# Fitting an antibody to DNA protection during starvation protein 1

A phenylalanine, the only aromatic residue at this site, sits on a helix studded with glutamates in DNA protection during starvation protein 1. The binder is an antibody Fv. All structures and binding outcomes here are computed predictions, and none comes from an experiment.

Target sequence: MAKAPKKSSPASSAGKVPKKGGAVVAQESGSRNAPIINIGIERQDRAAIAEGLSRVLADTYTLYLTTHNFHWNVTGPHFNSLHAMFMGQYTELWGATDVLAERIRALGHYAPGSYAEFSKIATVPDVPQNPPKAMEMVRILVKGHETVSRIAREFIPVAEEAGDDPTADMLTARCTVHDQTAWMLRSLLED

Starting antibody: VH: QVQLVQSEAEVKKPGSSVKVSCKASGGKKSSKLISWVRQAPGQGLEWMGGIYPKYGAANYAQKFQGRVTITADKSTSTAYMELSSLRSEDTAVYYCARISYKRSGKVYFFLDYWGQGTLVTVSS VL: DIQMTQSPSSLSASVGDRVTITCRASQSVLSGLNWYQQKPGKAPKLLIYAASILQSGVPSRFSGSGSGTDFTLTISSLQPEDFATYYCQQFFHPIRTFGQGTKVEIK

Folding the sequences together gives this model.
Amino acid sequence: MAKAPKKSSPASSAGKVPKKGGAVVAQESGSRNAPIINIGIERQDRAAIAEGLSRVLADTYTLYLTTHNFHWNVTGPHFNSLHAMFMGQYTELWGATDVLAERIRALGHYAPGSYAEFSKIATVPDVPQNPPKAMEMVRILVKGHETVSRIAREFIPVAEEAGDDPTADMLTARCTVHDQTAWMLRSLLED
Amino acid sequence: QVQLVQSEAEVKKPGSSVKVSCKASGGKKSSKLISWVRQAPGQGLEWMGGIYPKYGAANYAQKFQGRVTITADKSTSTAYMELSSLRSEDTAVYYCARISYKRSGKVYFFLDYWGQGTLVTVSS
Amino acid sequence: DIQMTQSPSSLSASVGDRVTITCRASQSVLSGLNWYQQKPGKAPKLLIYAASILQSGVPSRFSGSGSGTDFTLTISSLQPEDFATYYCQQFFHPIRTFGQGTKVEIK
């Protein structure tokens, strides 16, 4: 319960705040005449959640591209197994991007959808310019999955405190997948 | 009103382990993350790691990977930090701090509630 | 890990002086930077979050600026209670990192 003794209230009576323009990630969407979103989540909370989802989306897309790249470029004695495994993994990641992006849209914000936007907010590193050796590919993907799981986890409480249980559920499901995938990849690195 | 109360100071021998507790009270029970930060005598603050409220994997700074284990007991609102294979340079005050955020169009995270600190002394 | 480098590591100043402390990140942290004050024997106290937003109860003589990699904490007119050590911390990446600290001492 947020019981601040006294709230600073700089704009308590400003009814009509001009819509913010610009090229920012998770920009609020909708025309002047669009219906008000009335799903039981306050406007400021929807914005905060959309920001978190956008960061998870950027990392998921970055990891997707990296995994797809590794599927193309893997070599060595484990080629057949890694080639197949990476395909399953990038396919799952690709499907997750749609789920994440459409939730952002349902909350009344545009989803980021360009390389420039993703590179600004992602915490998963960009795909390597030169393909690493197969076991280094695995190490990179372990760290990538762990990073996405961590950022998703940070935004679960934001969704929960706003009453956005569907988003908290989505983020929790992403953590489950990323944690399991990291475990399977990590197992390839054991002696 | 959030309060974080940590366990008492400890003296440990090199090679042993220490487990410091951090009990949260007075706030919402759900959703908050706990970080652990240490400070050696005369030195700066050093982030060690943190734990997520659903008992998922903790984050650890690379320096502590393999030696630190951070856990939580949601039923008692208590987080734990265990540091193994102690060395004399692990002598420090260990703080827990709660990760909080503000929602004003963007989400901004910070550490606003800190425990009192637990001095761990590692001496031969 | 994102390295956070503060400058200077210490400074001496008189009451009433304007004090400026800088923090540089090894890569962009956008506005995900916080400032903390720590007095001897005490836990750190949050002063500024999101690079520039004052925490409730922090005097207006404190201000923060910057984004990306370069950040500044300014105390416009130093008071006796401001002699302390100041830390920046990035909170953009899930692996958090602090600067080395800046000790502000009485001249």

H: and L: mark the heavy and light chains, each numbered sequentially, and residues without a prefix are the target's. Each design is built on and compared with the incumbent, the best design so far.

## CDR-L3 and the glutamate-rich helix

L:Pro94, in CDR-L3, rests against Thr123, Arg150 and Ile151. With L:P94T, does the antibody become less sticky toward the target?

No, it is predicted to be far stickier, and this design becomes the incumbent. The threonine leaves Thr123, keeps its other neighbours and hydrogen-bonds to Arg150. A small, branched side chain probably suits this spot better than rigid proline, though the hydrogen bond's share is uncertain.

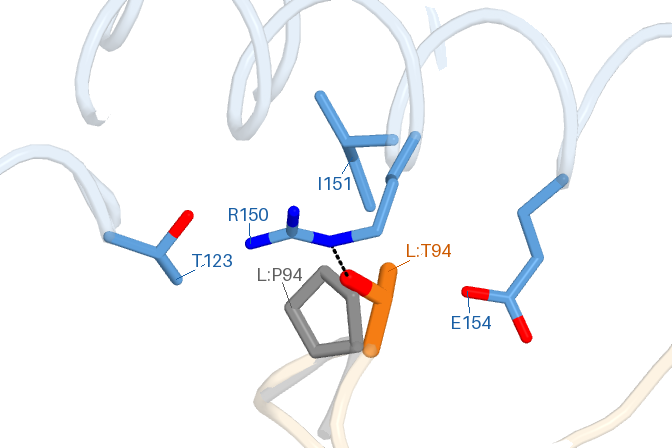
L:P94T beside Thr123, Arg150, Ile151 and Glu154, with the old side chain gray, the new one orange and target residues blue. Each close-up shows one of several predicted models, with close polar atoms joined by dashes; some don't hold up in repeat predictions, and the text doesn't count them.

H:Tyr101, in CDR-H3, lies against Val158 and hydrogen-bonds to Glu161, while L:Gly32, in CDR-L1, has no lasting contact. Do H:Y101F and L:G32Y raise, lower or preserve binding?

They raise predicted binding, and both are kept. The phenylalanine loses the hydrogen bond but covers Pro157, Val158 and Glu161. The new tyrosine hydrogen-bonds to Glu51, and H:Arg103 gains a salt bridge with Glu161. Either substitution could be responsible.

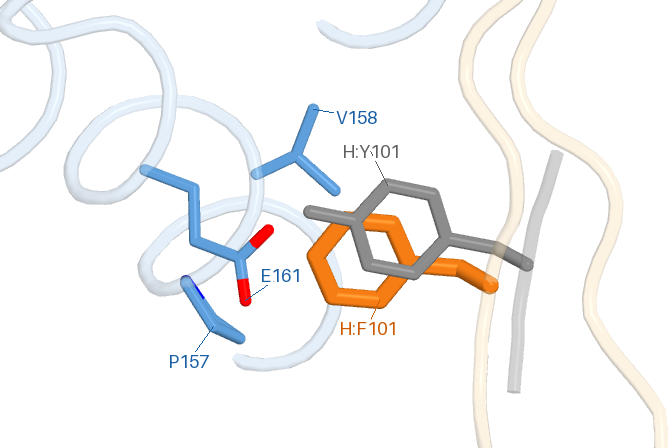
H:Y101F with Pro157, Val158 and Glu161.

H:Lys28, in CDR-H1, makes no consistent contact with the target. In what direction, if any, would H:K28R move binding?

Modelled binding stays about where it is, so the incumbent remains. Arginine finds no partner either, and trading positive residues outside the interface probably matters little.

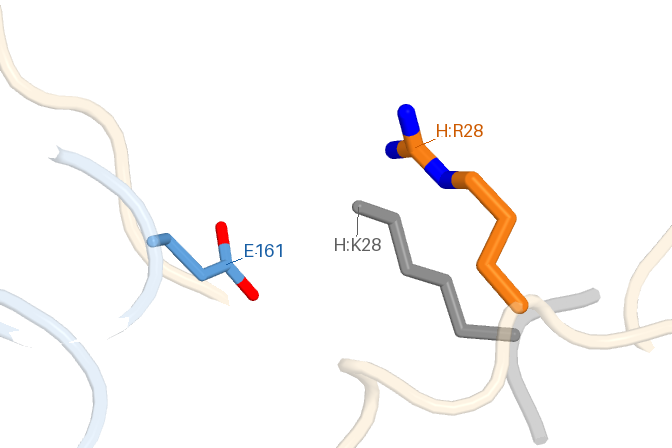
H:K28R with Glu161.

H:Phe101 covers Pro157, Val158 and Glu161, and L:Tyr32 bonds to Glu51. In CDR-L3, L:Phe92 lies against Arg55, Ile121 and Thr123, with a backbone hydrogen bond to Arg55. Do H:F101L, L:Y32K and L:F92Y make a stronger binder, a weaker one or no change?

A far weaker one is predicted, and the design is dropped. The antibody cannot be placed reliably, so there are no new contacts to read. Altering aromatic residues across the interface may be too disruptive, but none can be singled out.

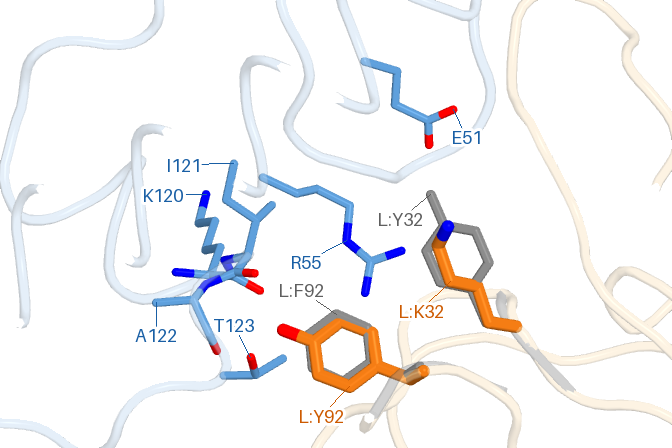
L:F92Y and L:Y32K, laid onto the incumbent's pose, near Glu51, Arg55, Ile121 and Thr123.

## CDR-H2, CDR-H3 and the patch around Arg55

H:Ala57, in CDR-H2, touches Arg153. In CDR-H3, H:Ser104 grazes Gln44, and H:Val107 sits against Ala48, Phe155 and Val158 while its backbone bonds to Glu51. Which way does affinity move with H:A57W, H:S104I and H:V107T?

Upward, in the prediction, and all three carry forward. Tryptophan spans Arg153 and Ile156, while isoleucine finds no steady partner. Threonine, shaped much like valine, keeps Glu51, Phe155 and Val158 and adds a hydrogen bond to the Ala48 backbone. That bond is a plausible contributor, though its effect is not isolated.

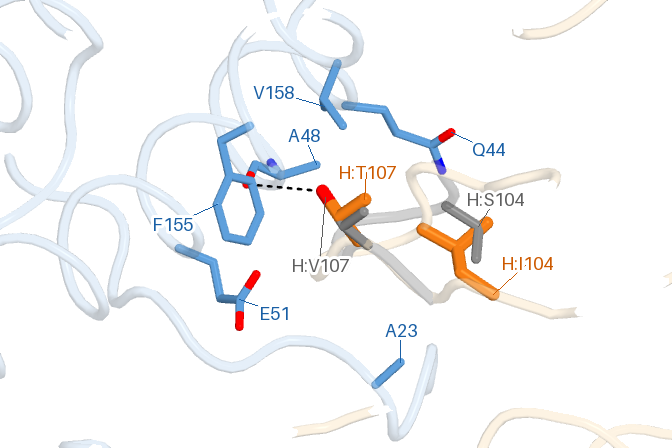
H:V107T and H:S104I with Gln44, Ala48, Glu51, Phe155 and Val158.

H:Asn59, in CDR-H2, touches Arg150, and L:Phe92 still covers Arg55, Ile121 and Thr123. If we make H:N59S and L:F92L, do we lose affinity?

Yes, computed affinity falls, and the incumbent stays. Serine still reaches Arg150. Leucine keeps the backbone bond and Thr123 but no longer lies against Arg55 or Ile121. The missing ring is the likelier cause, since a flat aromatic face suits both arginine and isoleucine.

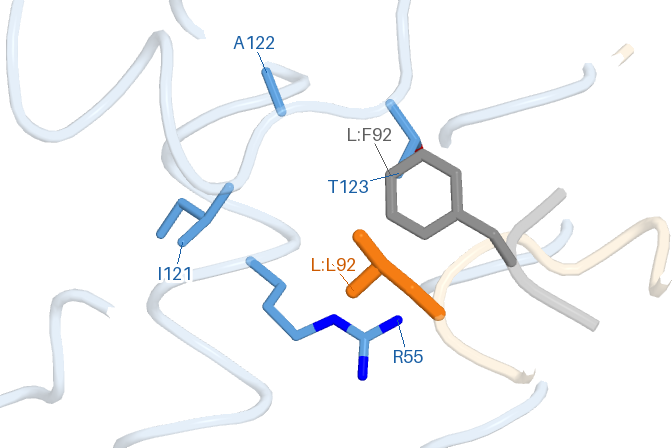
L:F92L with Arg55, Ile121, Ala122 and Thr123.

H:Tyr108, in CDR-H3, has no stable contact with the target. Does H:Y108D make the antibody less sticky?

Yes, it is predicted to be far less sticky, with no dependable pose, and is discarded. Direct contacts do not explain this. The tyrosine may support the loop's shape, or aspartate may be repelled by the acidic site.

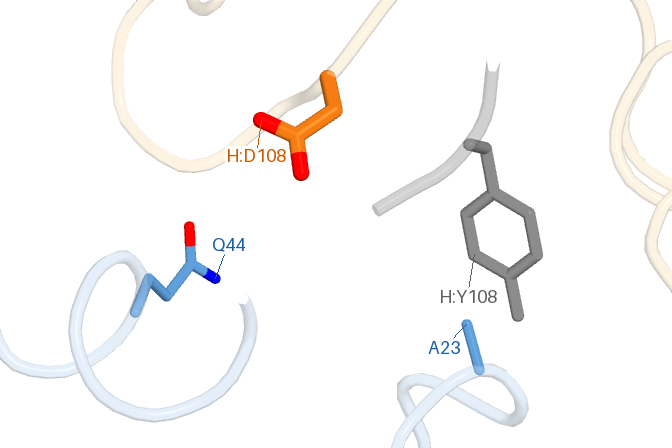
H:Y108D, laid onto the incumbent's pose, with Ala23 and Gln44.

H:Phe101 lies over Pro157, Val158 and Glu161. Its loop neighbour H:Arg103 forms salt bridges with Asp45 and Glu161 and touches Ala48, Val158 and Ala162. Do H:F101L and H:R103Y raise, lower or preserve binding?

They lower modelled binding and are not kept. Leucine only brushes Val158, and tyrosine settles against Ala47 and Ala48 without salt bridges. Reduced coverage of the helix, the lost charge or both could account for the decline.

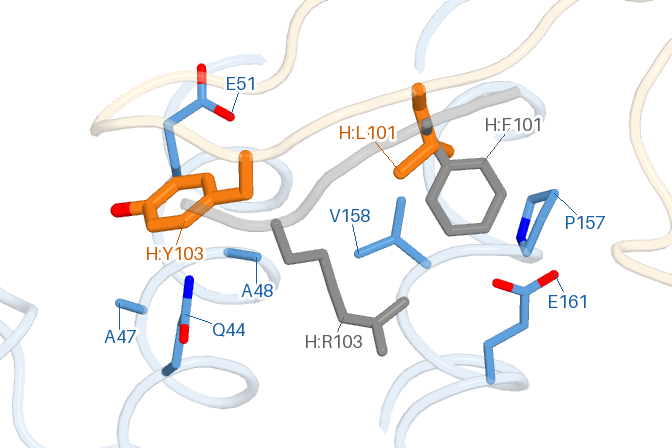
H:R103Y and H:F101L with Ala47, Ala48, Pro157, Val158 and Glu161.

H:Tyr55, in CDR-H2, hydrogen-bonds to Glu160, and L:Phe92 occupies the patch of Arg55, Ile121 and Thr123. In what direction, if any, would H:Y55S and L:F92E move binding?

Sharply downward, by prediction, so the incumbent holds. Serine loses Glu160. Glutamate keeps only the backbone bond to Arg55 and forms no salt bridge with it. Each substitution removes a ring that meets the target, and both may contribute.

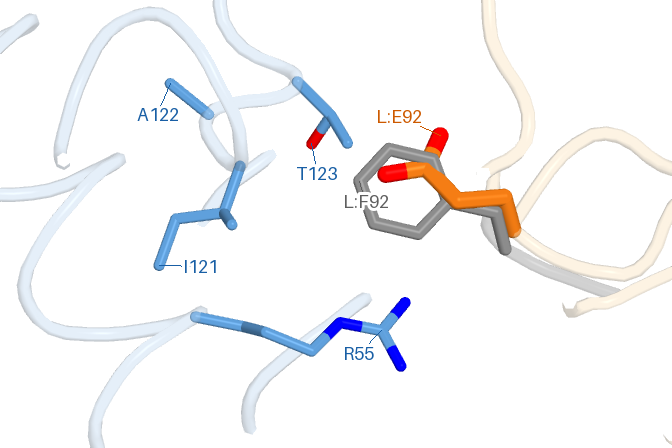
L:F92E with Arg55, Ile121, Ala122 and Thr123.

## The site's charged residues

In the incumbent, neither H:Lys32 in CDR-H1 nor L:Phe91 in CDR-L3 holds a steady target contact. Do H:K32R and L:F91A make a stronger binder, a weaker one or no change?

A stronger one is predicted, and it becomes the incumbent. Arginine forms a salt bridge with Glu161, while alanine stays out of contact. The bridge may help, but removing the ring could also let neighbouring loops settle differently, and the two effects cannot be separated.

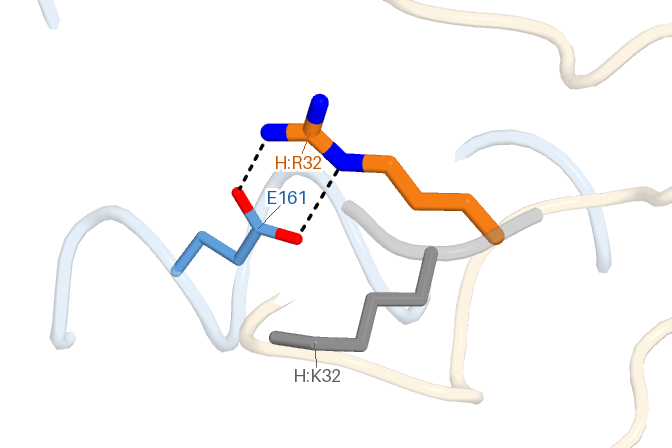
H:K32R with Glu161.

H:Arg103 now pairs with Asp45 and also meets Gln44, Ala48, Val158 and Ala162. L:Thr94 bonds to Arg150 and touches Ile151 and Glu154. Which way does affinity move with H:R103N and L:T94V?

Expected affinity hardly moves, and the incumbent is retained. Asparagine hydrogen-bonds to Asp45 and touches Ala48. Valine keeps threonine's neighbours without the hydrogen bond, and H:Tyr52 gains a bond to Glu154. Unless these effects offset one another, shape matters more than the hydroxyl at L:94, and H:103 can manage without a charge.

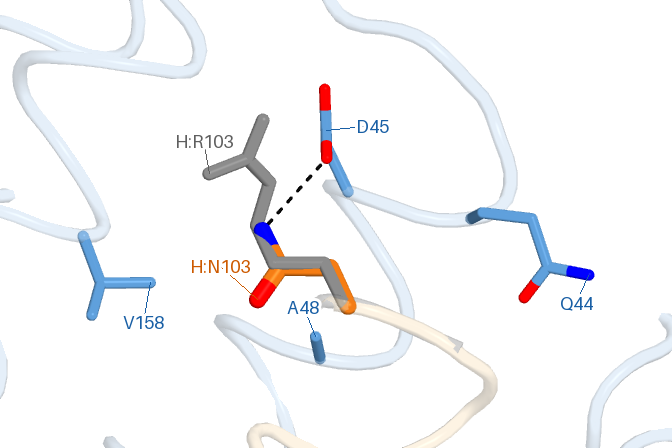
H:R103N with Gln44, Asp45, Ala48 and Val158, the incumbent laid onto the new pose.

L:Leu30, in CDR-L1, touches Ile121, as does L:Phe92 alongside Arg55 and Thr123. If we make L:L30I and L:F92D, do we lose affinity?

Yes, predicted affinity falls, and the pair is set aside. Isoleucine keeps Ile121. Aspartate retains the backbone bond and makes a salt bridge with Arg55, but gives up the ring's packing. An exposed charge pair apparently does not repay that loss, although L:L30I may play a part.

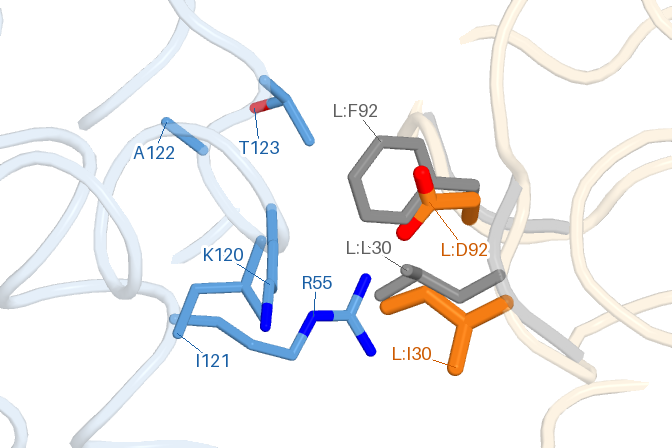
L:F92D and L:L30I with Arg55, Lys120, Ile121 and Thr123.

H:Phe109, in CDR-H3, presses against Glu154, Phe155 and Val158, while L:Phe92 covers Arg55, Ile121 and Thr123. With H:F109Y and L:F92Y, does the antibody become less sticky?

Yes, far less in the prediction, and the design is dropped with no trustworthy pose. Each ring gains only a hydroxyl, so at least one may lack room or a partner for it. L:F92Y also appears in an earlier design that loses its pose, making it a suspect without clearing H:F109Y.

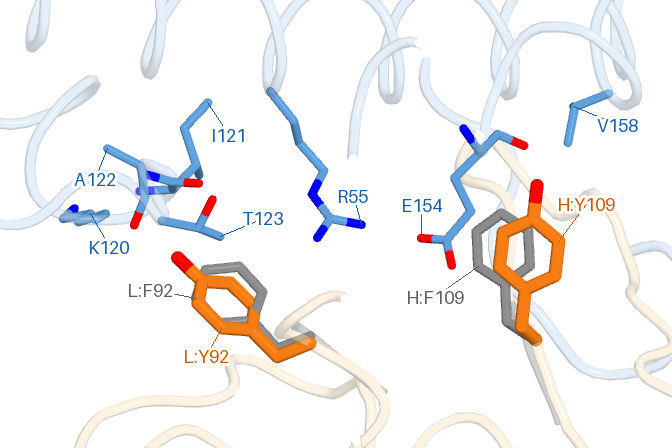
H:F109Y and L:F92Y, laid onto the incumbent's pose, near Arg55, Ile121, Thr123, Glu154 and Val158.

## Around Glu154 and Phe155

In CDR-H2, H:Tyr52 skims Glu154 and Pro157, and H:Lys54 forms a salt bridge with Glu160. L:Arg96, in CDR-L3, forms another with Glu154. Do H:Y52W, H:K54I and L:R96K raise, lower or preserve binding?

They lower computed binding greatly, leaving the pose uncertain and the incumbent in place. Isoleucine cannot pair with Glu160, lysine may not reproduce arginine's hold on Glu154, and tryptophan may crowd the helix. Any of these could be the cause.

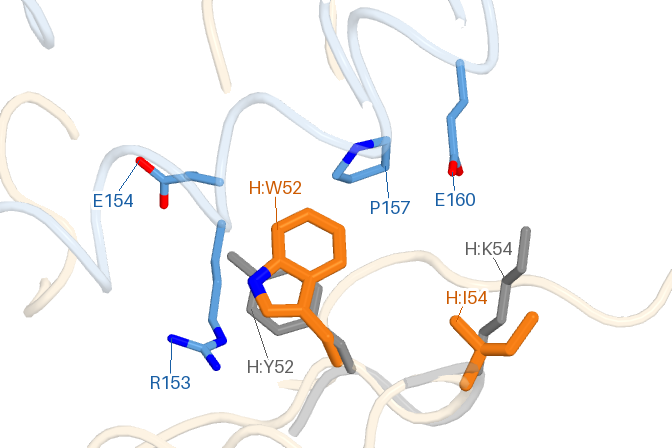
H:Y52W and H:K54I, laid onto the incumbent's pose, with Arg153, Glu154, Pro157 and Glu160.

H:Arg32 pairs with Glu161, H:Trp57 covers Arg153 and Ile156, and L:Ile53, in CDR-L2, just reaches Gly21. In what direction, if any, would H:R32M, H:W57S and L:I53T move binding?

Predicted binding stays roughly level, so nothing is adopted. Methionine and threonine make no lasting contact, and serine only grazes Arg153. Meanwhile H:Arg103 takes over the Glu161 salt bridge and H:Tyr52 bonds to Glu154. Such compensation may explain why H:Arg32 and H:Trp57 appear dispensable.

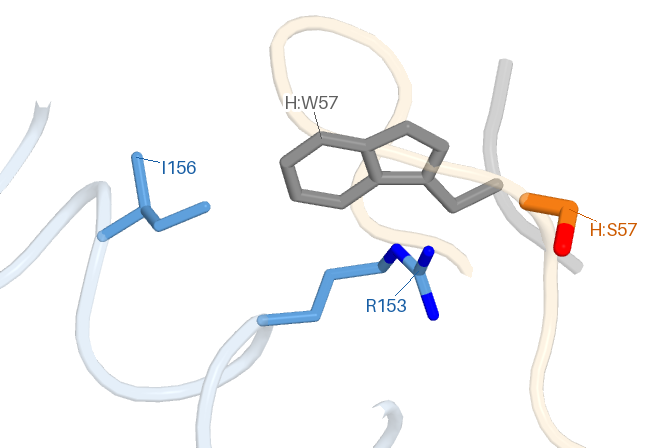
H:W57S with Arg153 and Ile156.

H:Thr107 nestles against Phe155 and Val158, with hydrogen bonds to the Ala48 backbone and, through its own backbone, to Glu51. Does H:T107Y make a stronger binder, a weaker one or no change?

A weaker one is expected, and threonine stays. Tyrosine bonds to Asp45 and touches Ala48, Ile49, Phe155 and Val158, but the original hydrogen bonds vanish. H:Phe101 also loses Pro157, and H:Arg103 loses its packing against Val158. The bulky ring probably pushes the loop out of its seat.

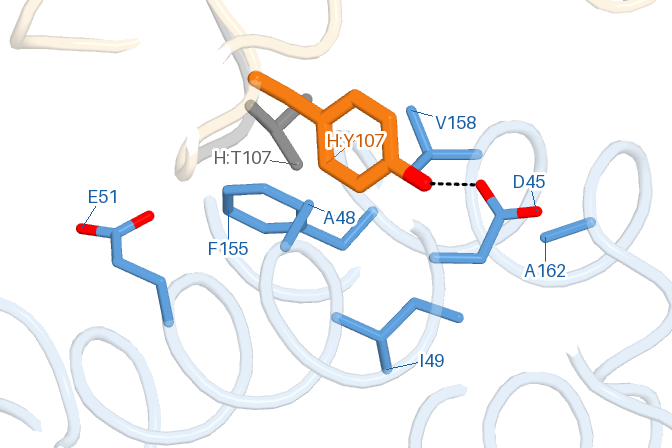
H:T107Y with Asp45, Ala48, Ile49, Glu51, Phe155 and Val158.

H:Arg32 pairs with Glu161, L:Arg96 pairs with Glu154, and H:Thr107 sits among Ala48, Glu51, Phe155 and Val158. Which way does affinity move with H:R32Y, H:T107D and L:R96S?

Steeply downward, as modelled, with no reliable pose, and the design is discarded. It removes positive charges facing glutamates and puts an acid in a largely nonpolar spot near Glu51. Since H:Arg32 has been replaced before without evident cost, the other substitutions are likelier causes.

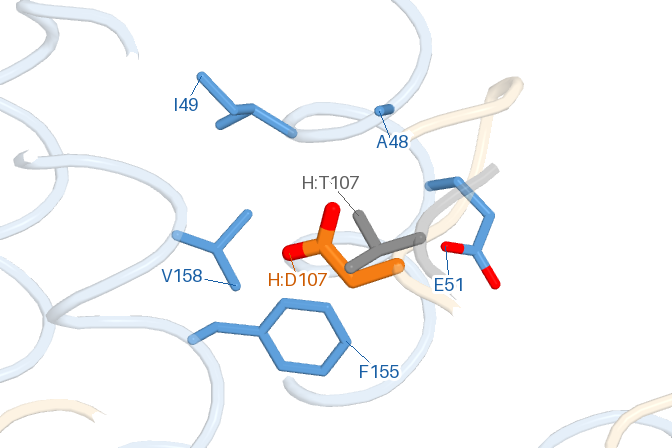
H:T107D, laid onto the incumbent's pose, with Ala48, Ile49, Glu51, Phe155 and Val158.

## What the target wants

The best design carries H:K32R, H:A57W, H:Y101F, H:S104I, H:V107T, L:G32Y, L:F91A and L:P94T. It is predicted to bind far better than the starting antibody, with a confidently modelled interface.

Final antibody: VH: QVQLVQSEAEVKKPGSSVKVSCKASGGKKSSRLISWVRQAPGQGLEWMGGIYPKYGWANYAQKFQGRVTITADKSTSTAYMELSSLRSEDTAVYYCARISFKRIGKTYFFLDYWGQGTLVTVSS VL: DIQMTQSPSSLSASVGDRVTITCRASQSVLSYLNWYQQKPGKAPKLLIYAASILQSGVPSRFSGSGSGTDFTLTISSLQPEDFATYYCQQAFHTIRTFGQGTKVEIK

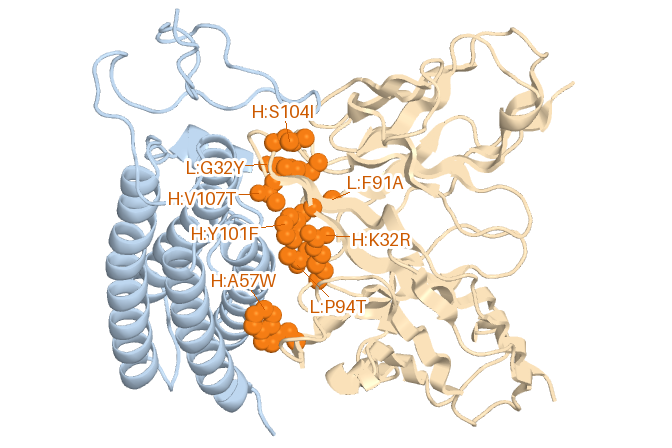
The whole final complex, with the target pale blue, the antibody pale orange and side chains that differ from the start as orange spheres.

The predictions favor phenylalanines at H:101 and H:109 over the stretch from Glu154 to Glu161, and at L:92 against Arg55, Ile121 and Thr123. They favor small, branched residues at H:107 beside Phe155 and at L:94 beside Arg150 and Ile151, with threonine serving in both. The target's glutamates are met by L:Arg96 (Glu154), H:Lys54 and H:Tyr55 (Glu160), and L:Tyr32 (Glu51). Much of this evidence comes from combined substitutions, so individual contributions remain uncertain.

H:28, H:32, H:57 and H:103 appear more tolerant. The predictions argue against a bulky ring at H:107, aspartate at H:108 despite that position's lack of contact, and designs that replace L:Phe92 or L:Arg96. A new salt bridge or a wider spread of contacts is not enough to improve predicted binding when the existing fit is lost.